# A minibinder on the strands and loops of an AP2/ERF domain protein

The surface this minibinder covers is a set of β-strands and adjoining loops, where aromatic and aliphatic side chains lie among several arginines. It belongs to an AP2/ERF domain-containing protein from unclassified Candidatus Rokubacteria, and the sequence used may be just one domain of that protein.

Target sequence: MQGIPYKGYLIRPDSQSLRSGGWMPRAWVVSHGKSRGARQAIFPRTETRPTLEQANQYAIELAKKWIDEQG

Starting binder, 83 residues: SLVRVTVWLLADNVTNVVLQEGRVIVILNVTVFPDGSVRVRRREPDGSETPATISRKIERAVKRAWREALAKGPDGIEFTVEV

Structure prediction before any mutation:
């Protein structure tokens, strides 16, 4: 529910536990206003982390990188 | 059209499935029951899940990936499907 504001976007961590015992880093990036109405899910292809906190931190880093690349 | 599919094993009978066609991304949880049928739920940005459906072609591909992940143990499997 709570998100991290960054450069006009809201980053919402949503990492997912795996059968292997690790976590898939995952975050949603949501823009507001008409100029940036896109929603994007950010997650690595094959990378996992051992804890929820570490997965969320990594997902936030990836989301910020993605946002920076938009402009 | 081509759909990029990533399948992650969440539990013995539950997969997370990411479907990407161009810029459109859909995230699903697919449960496979003993009789071979599936239940599909879509993950929403607010963390909620809603009922969803998938085509028979994607369902077959997901089941194949699921069986492969169970047997070999990869964290995730990525492939493409023409729909």
């Amino acid at each position: 529910m709570q998100g991290i504001p960054y450069k006009g976007y809201l980053i919402r961590p949503d990492s997912q536990s795996l059968r292997s015992g690790g976590w898939m880093p995952r975050a949603w990036v949501v823009s507001h206003g008409k100029s940036r109405g896109a929603r994007q899910a950010i997650f690595p292809r094959t990378e996992t982390r051992p804890t929820l906190e570490q997965a969320n931190q990594y997902a936030i880093e990836l989301a910020k990188k993605w946002i920076d690349e938009q402009g | 059209s081509l759909v990029r599919v990533t399948v992650w094993l969440l539990a013995d009978n539950v997969t997370n499935v990411v479907l990407q066609e161009g810029r459109v991304i859909v995230i699903l949880n697919v449960t496979v029951f003993p009789d071979g049928s599936v239940r599909v739920r879509r993950r929403e940005p607010d963390g909620s899940e809603t009922p969803a459906t998938i085509s028979r072609k994607i369902e077959r591909a997901v089941k194949r990936a699921w069986r492969e992940a169970l047997a070999k143990g990869p964290d995730g499997i990525e492939f493409t499907v023409e729909v």

However plausible they look, all structures and binding effects described here are computed predictions, not measurements.

On the binder's first strand, W8 rests against target L18, M24, R45, T46 and T48. Binder L9 and L10 hydrogen-bond, backbone to backbone, with target R19, whose side chain forms a salt bridge with binder D12. Binder V18 meets target F43, while binder I27 and P45 meet target W28.

Swaps always refer to the binder. Each mutant is made from, and compared with, the baseline, meaning the best design so far.

## The strand around target A41

The first mutant combines I25L and E44K. Binder I25, on strand 3, only grazes target Q40 and A41, and binder E44, on strand 4, grazes target W28. Predicted affinity falls. The leucine settles against target A41 and F43, while the lysine remains marginal. A positive charge near target R39 may be the cost, though the swaps are not tested separately.

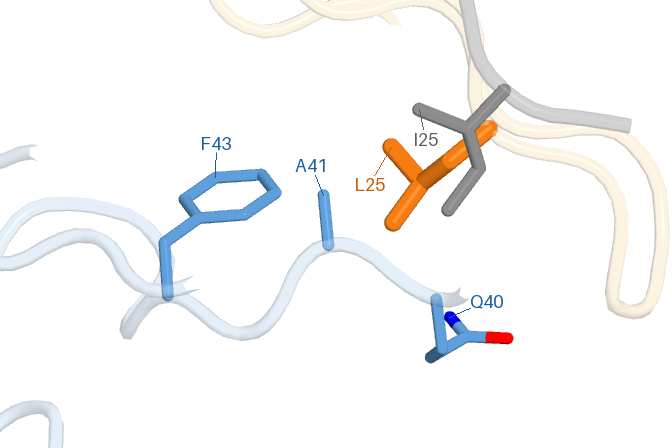
I25L beside target Q40, A41 and F43, with the old side chain gray, the new one orange and target residues blue. Dashes in these pictures mark polar contacts in a single prediction; the text goes by what most predictions agree on, which may be fewer bonds.

The next mutant changes the same positions with I25T and E44D, and adds T6S on strand 1, where the threonine brushes target R45. Predicted affinity rises, and all three swaps enter the baseline. Binder S6 lies against target F43, binder T25 hydrogen-bonds to the backbone of target A41, and binder D44 forms a salt bridge with target R39. Turning glancing contacts into specific ones probably helps, but no single swap can claim the gain.

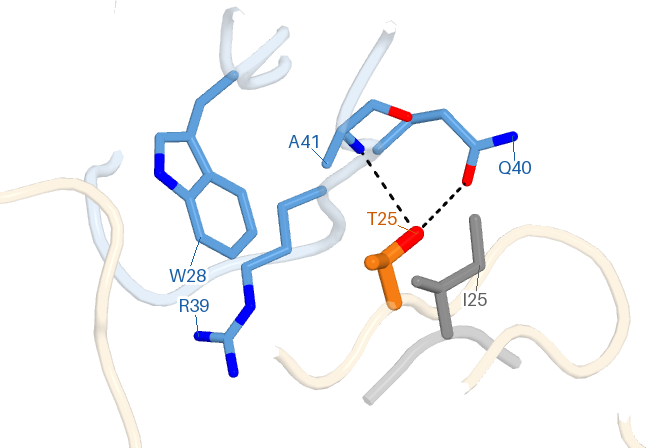
I25T with target W28, R39, Q40 and A41.

Q20L, V24Y and D46A come together. Binder Q20, on strand 2, leans on target F43; binder V24, on strand 3, skims target R39 and Q40; and the binder's loop residue D46 touches target M1. The mutant is far inferior by the score. It cannot be placed reliably on the target, so there are no new contacts to interpret.

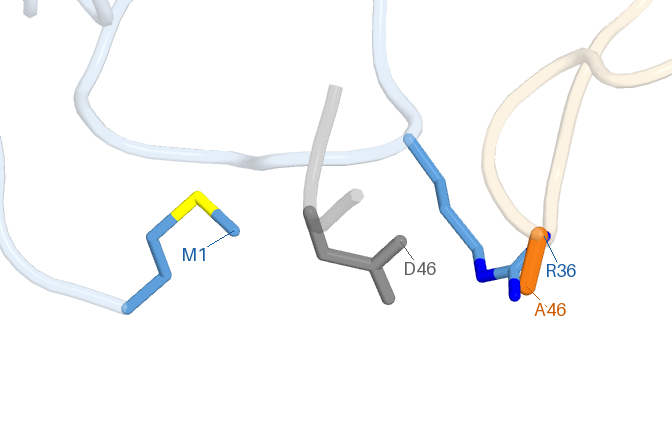
D46A laid onto the earlier design's pose, with target M1 and R36.

## Target R19, R39 and the aromatic side chains

L9I and L70R both lie near target R19, which binder L9 holds from strand 1 and binder L70 just reaches from the helix. The pair is predicted to be strongly deleterious. The isoleucine preserves the leucine's contacts, while the new arginine sits close to target R19. Charge repulsion is a likely cause, although β-branching at position 9 could also matter.

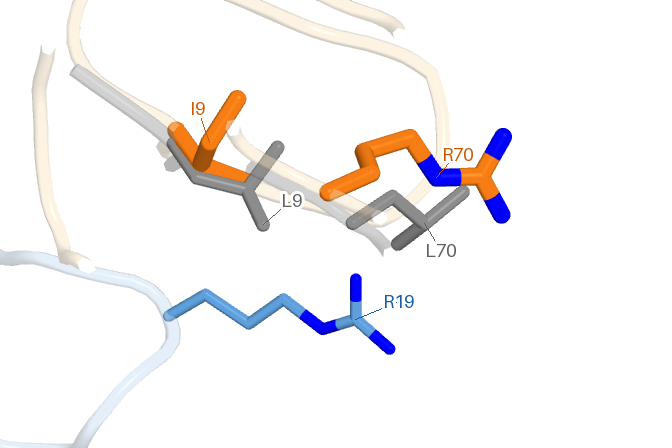
L9I and L70R around target R19.

The following mutant carries D44N, P45E and E78S. Binder D44 pairs with target R39, the loop proline rests on target W28 and R39, and binder E78, on strand 6, pairs with target R45. Predicted affinity falls. The new glutamate bridges to target R39 and its backbone bonds to target R12, but the original salt bridges disappear, as does the bond from binder T25 to target A41. Relocating the acid apparently does not repay those losses.

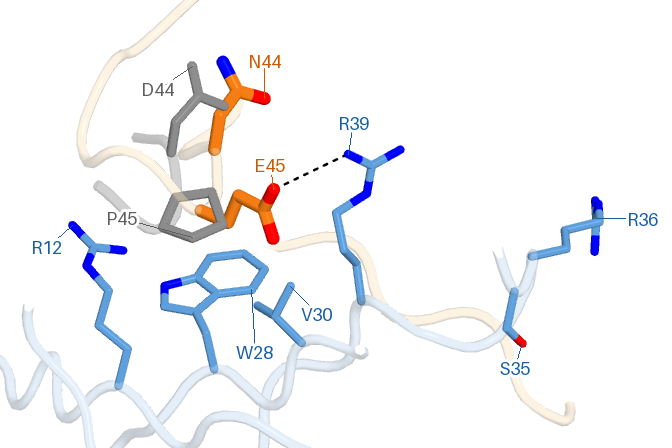
P45E and D44N among target R12, W28, V30, S35, R36 and R39.

V18Q alters a strand 2 valine lying against target F43, and its partner D75N alters a loop aspartate that touches target L18 and hydrogen-bonds to target S20. Predicted affinity falls sharply, and no dependable binding arrangement emerges. A polar amide may suit the phenyl ring poorly, or the loop may need its carboxylate.

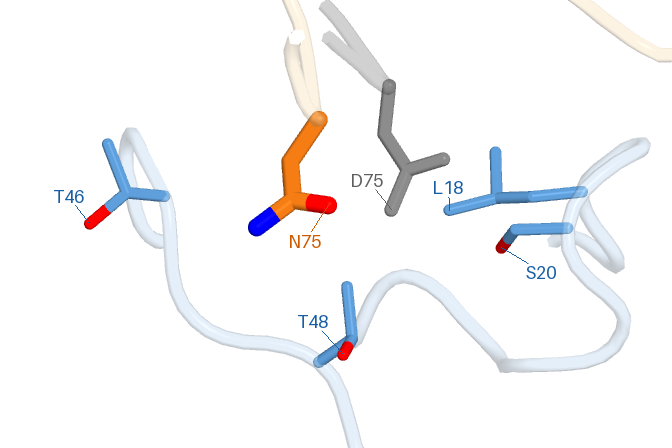
D75N overlaid on the earlier design's pose, with target L18, S20, T46 and T48.

I27E is a lone swap on strand 3, where the isoleucine nestles against target R26 and W28. It is predicted to be strongly deleterious. The glutamate gains a salt bridge with target R26 and contact with target F43, but leaves the tryptophan, and binder S6, N16 and T25 lose interactions too. Nonpolar contact with target W28 seems to be worth more here than an added charge pair.

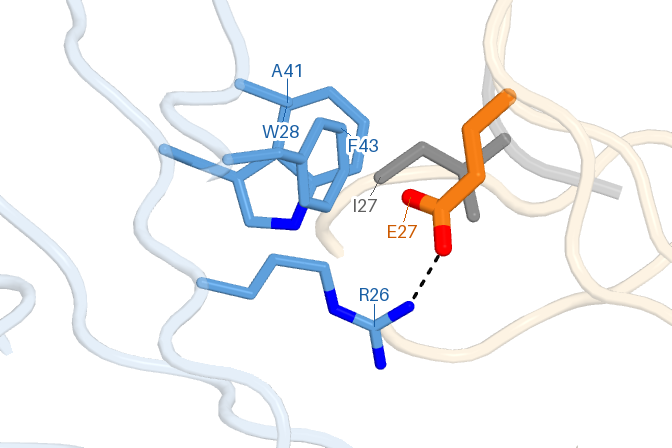
I27E with target R26, W28, A41 and F43.

## The binder's loops and neighbouring strands

D12E lengthens the loop acid that pairs with target R19, while Q20L again replaces the glutamine beside target F43. This mutant is far inferior by the score and has no trustworthy modelled complex. Both mutants containing Q20L fare this way, which casts suspicion on it without isolating it.

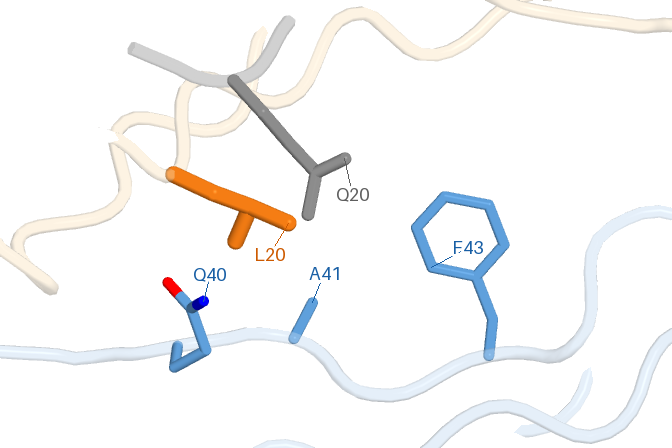
Q20L laid onto the earlier design's pose, with target Q40, A41 and F43.

D46Q changes only the loop aspartate touching target M1. Predicted affinity falls steeply, and the binder's placement becomes uncertain. That contact hardly explains so large an effect. The aspartate may shape the turn, or its charge may suit this arginine-rich surface.

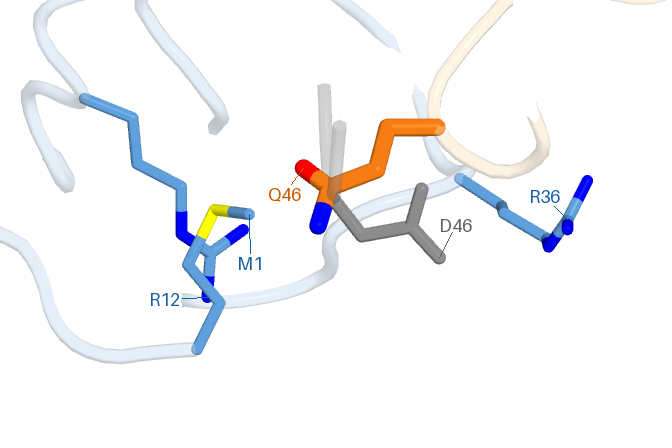
D46Q overlaid on the earlier design's pose, with target M1, R12 and R36.

R42T replaces a strand 4 arginine that sits near the like-charged target R39. The swap is predicted to be highly deleterious. The threonine makes no lasting contact with the target, binder T25 loses its bond to target A41, and binder R43 no longer presses against target D14. The arginine may support the surrounding structure, so an apparent charge conflict is not always worth removing.

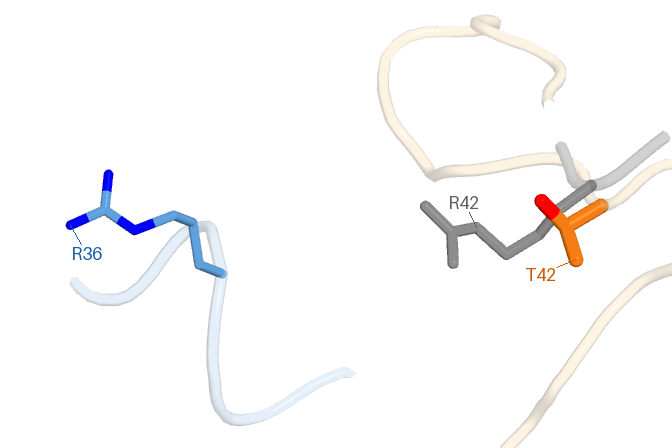
R42T with target R36.

W8G, R42H and L70I are tried together. The tryptophan spans target L18, M24 and R45, the arginine neighbours target R39, and the leucine grazes target R19. Predicted affinity falls a long way, with no convincing docked structure. Losing the large indole ring is an obvious suspect, but position 42 has already proved sensitive by itself.

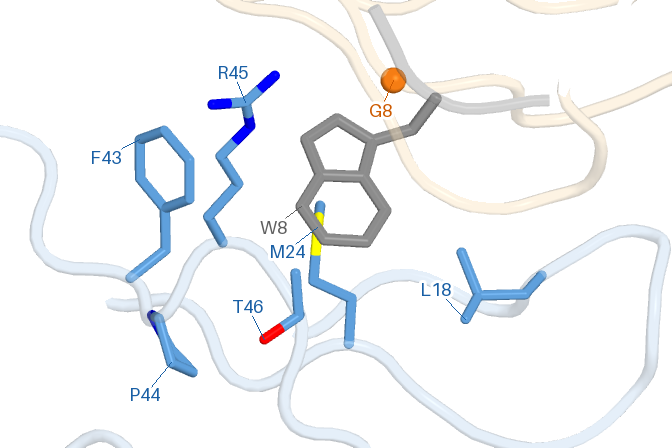
W8G with target L18, M24, F43, P44, R45 and T46.

P45I and D75F alter separate loops: the proline rests on target W28 and R39, and the aspartate engages target L18 and S20. By the score, the result is far inferior, and its position on the target is unresolved. Isoleucine lacks proline's backbone constraint and phenylalanine cannot make the side-chain hydrogen bonds of aspartate, so either could be responsible.

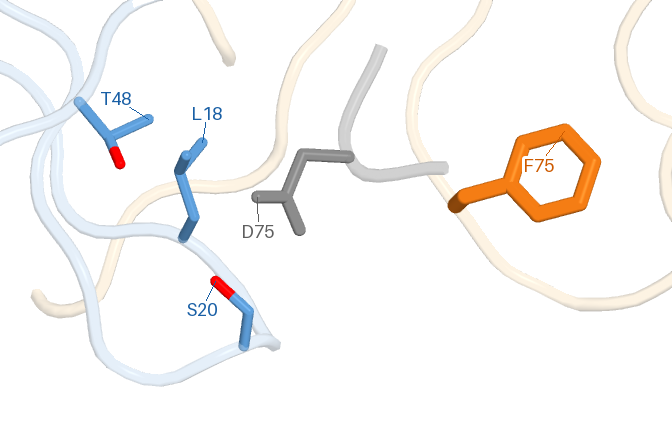
D75F laid onto the earlier design's pose, with target L18, S20 and T48.

Next come T25Q, D46I and D75Y. The threonine bonds to the backbone of target A41, binder D46 touches target M1, and binder D75 meets target L18 and S20. The combination is predicted to be strongly deleterious. No reliable complex is obtained, perhaps because these sites favor short polar side chains over bulkier ones.

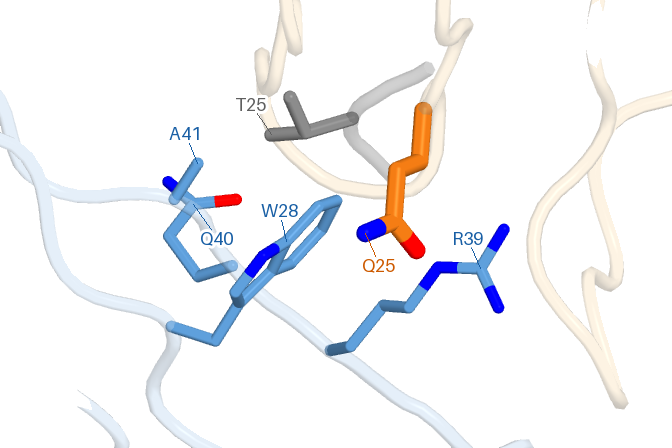
T25Q overlaid on the earlier design's pose, with target W28, R39, Q40 and A41.

## Around target R45, R19 and R26

G76S adds a side chain on strand 6, where the glycine has no consistent contact with the target. Predicted affinity rises, and the swap joins the baseline. The serine only just reaches target R45, which explains little. It may steady the strand, since serine is less flexible than glycine.

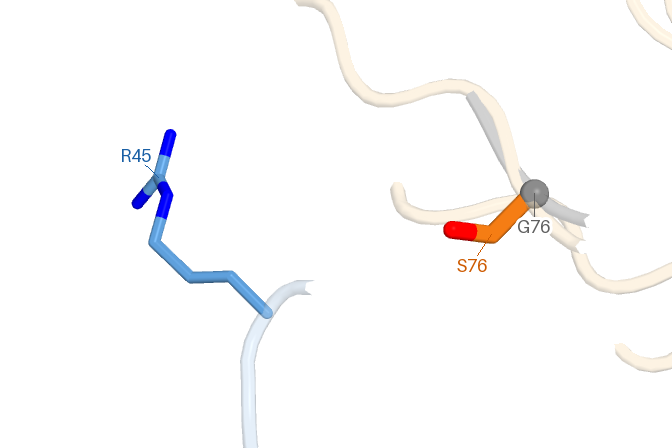
G76S beside target R45.

Another mutant combines R4Y, L10E and V24L. On strand 1, binder R4 has no regular partner, while binder L10 touches target Q16 and bonds to the backbone of target R19. Binder V24 skims target R39 and Q40. Predicted affinity falls sharply. The tyrosine and new leucine make little or no contact, and the glutamate stays against target Q16 but loses the backbone bond. Disturbed backbone pairing is a plausible cause.

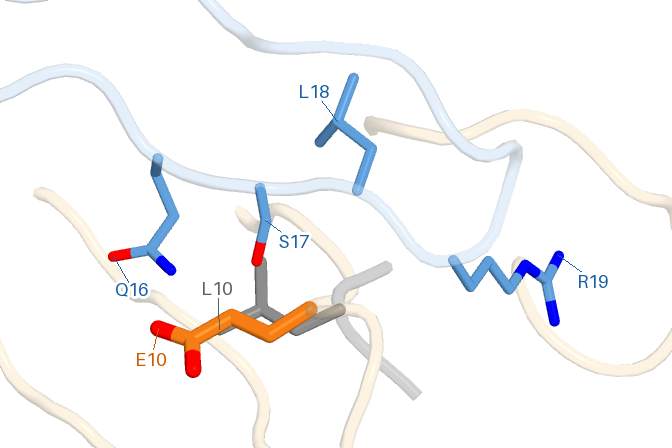
L10E with target Q16, S17, L18 and R19.

A11S changes a strand 1 alanine that brushes target R19, and N16D changes a strand 2 asparagine that hydrogen-bonds to target R26. The mutant is superior by the score and becomes the baseline. The serine remains peripheral, while the aspartate forms a salt bridge with target R26. That pairing may outweigh a lost contact between binder L10 and target Q16, though neither swap is tested alone.

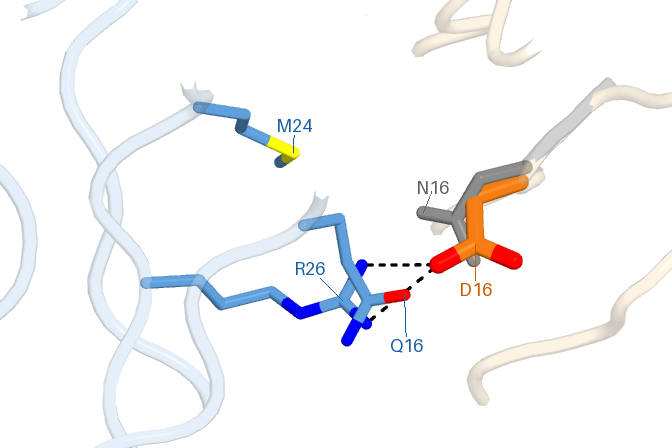
N16D with target Q16, M24 and R26.

L9E, D16P and V18I replace the leucine holding target R19, the aspartate paired with target R26, and the valine against target F43. Together they are predicted to be severely deleterious, leaving the binding mode undefined. Proline has no backbone NH and often disrupts strands, making it a reasonable suspect among the three.

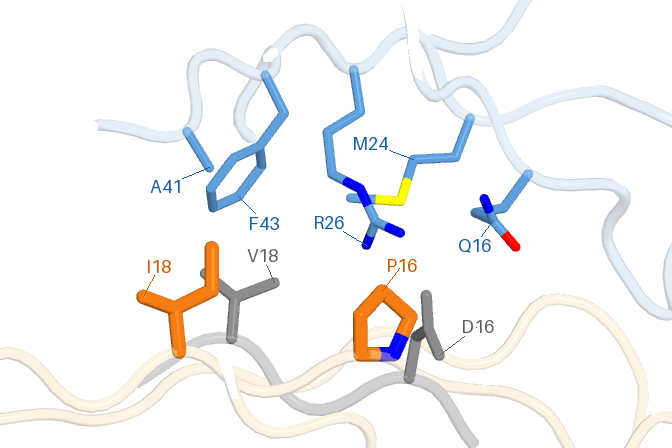
V18I and D16P laid onto the earlier design's pose, with target Q16, M24, R26, A41 and F43.

D16S and I27V shorten the aspartate bridging to target R26 and the isoleucine touching target R26 and W28. This pair is predicted to be beneficial, and both are carried forward. The serine hydrogen-bonds to target R26, the valine keeps contact with target W28, and binder D75 gains contact with target T48. Smaller side chains may let the surfaces settle together better, and the salt bridge at position 16 is evidently dispensable in this setting.

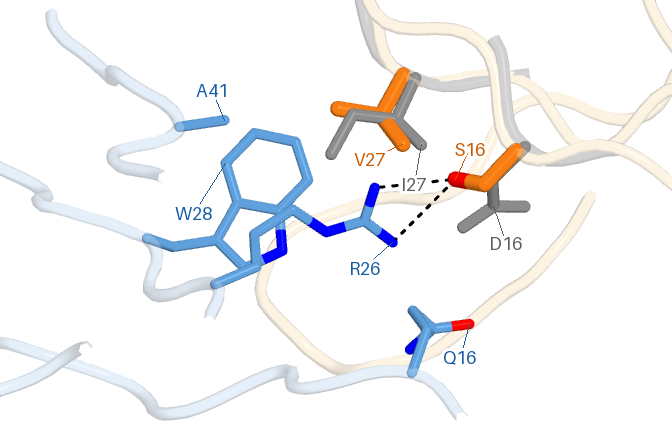
I27V and D16S with target Q16, R26, W28 and A41.

S11L enlarges the serine at the fringe of target R19. Predicted affinity falls. The leucine is just as marginal, while elsewhere binder D12 gains contact with target R19 and binder E78 bridges to target R45. Against that, binder R4 approaches the like-charged target R45, and binder D75 leaves target T48. These mixed shifts give no clear explanation.

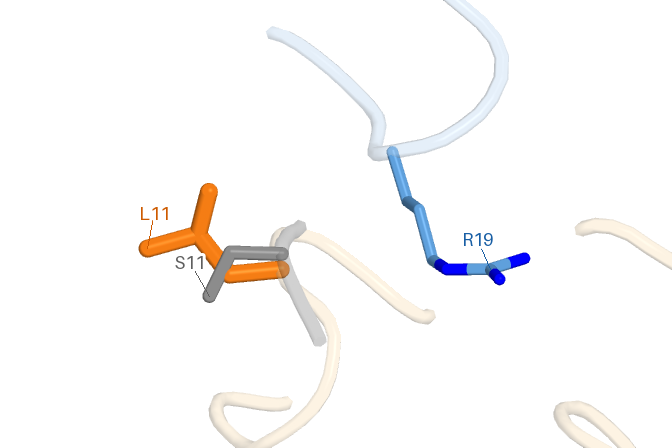
S11L beside target R19.

## The whole interface

The best design is the baseline reached with D16S and I27V, and it is far superior to the start by the score. Relative to the starting binder, it carries T6S, A11S, N16S, I25T, I27V, E44D and G76S, and its interface is modelled with confidence.

Final binder: SLVRVSVWLLSDNVTSVVLQEGRVTVVLNVTVFPDGSVRVRRRDPDGSETPATISRKIERAVKRAWREALAKGPDSIEFTVEV

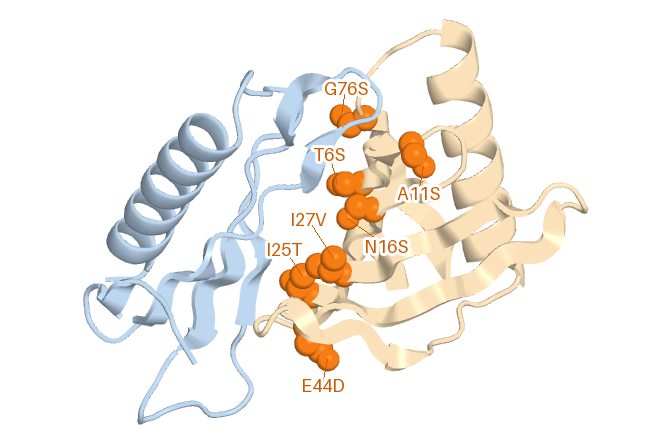
The final complex, with the target pale blue, the binder pale orange and side chains that differ from the start as orange spheres.

The predictions favor a nonpolar centre. Binder W8 spreads over target L18, M24, F43, R45 and T46, binder V18 meets target F43, and a modest aliphatic residue at binder position 27 joins P45 against target W28. Alongside, binder L9 and L10 pair with the backbone of target R19, and binder D12 matches its charge.

Around that centre, the predictions favor short polar side chains: serine at binder positions 6, 11 and 76, serine or aspartate at 16 facing target R26, and threonine at 25 beside target Q40 and A41. They also favor aspartate at 44 for target R39, at 46 in the adjoining loop, and at 75 for target S20. Many of these preferences rest on grouped swaps.

The clearest things to avoid come from single swaps: glutamate at binder position 27, glutamine at 46, threonine in place of R42 and, less severely, leucine at 11. Grouped swaps also warn against positive charge at 44 or 70, aromatic bulk at 75, proline at 16 and loss of binder W8. Although the target is rich in arginine, the predictions favor added acids only where nonpolar contacts and backbone hydrogen bonds are largely preserved.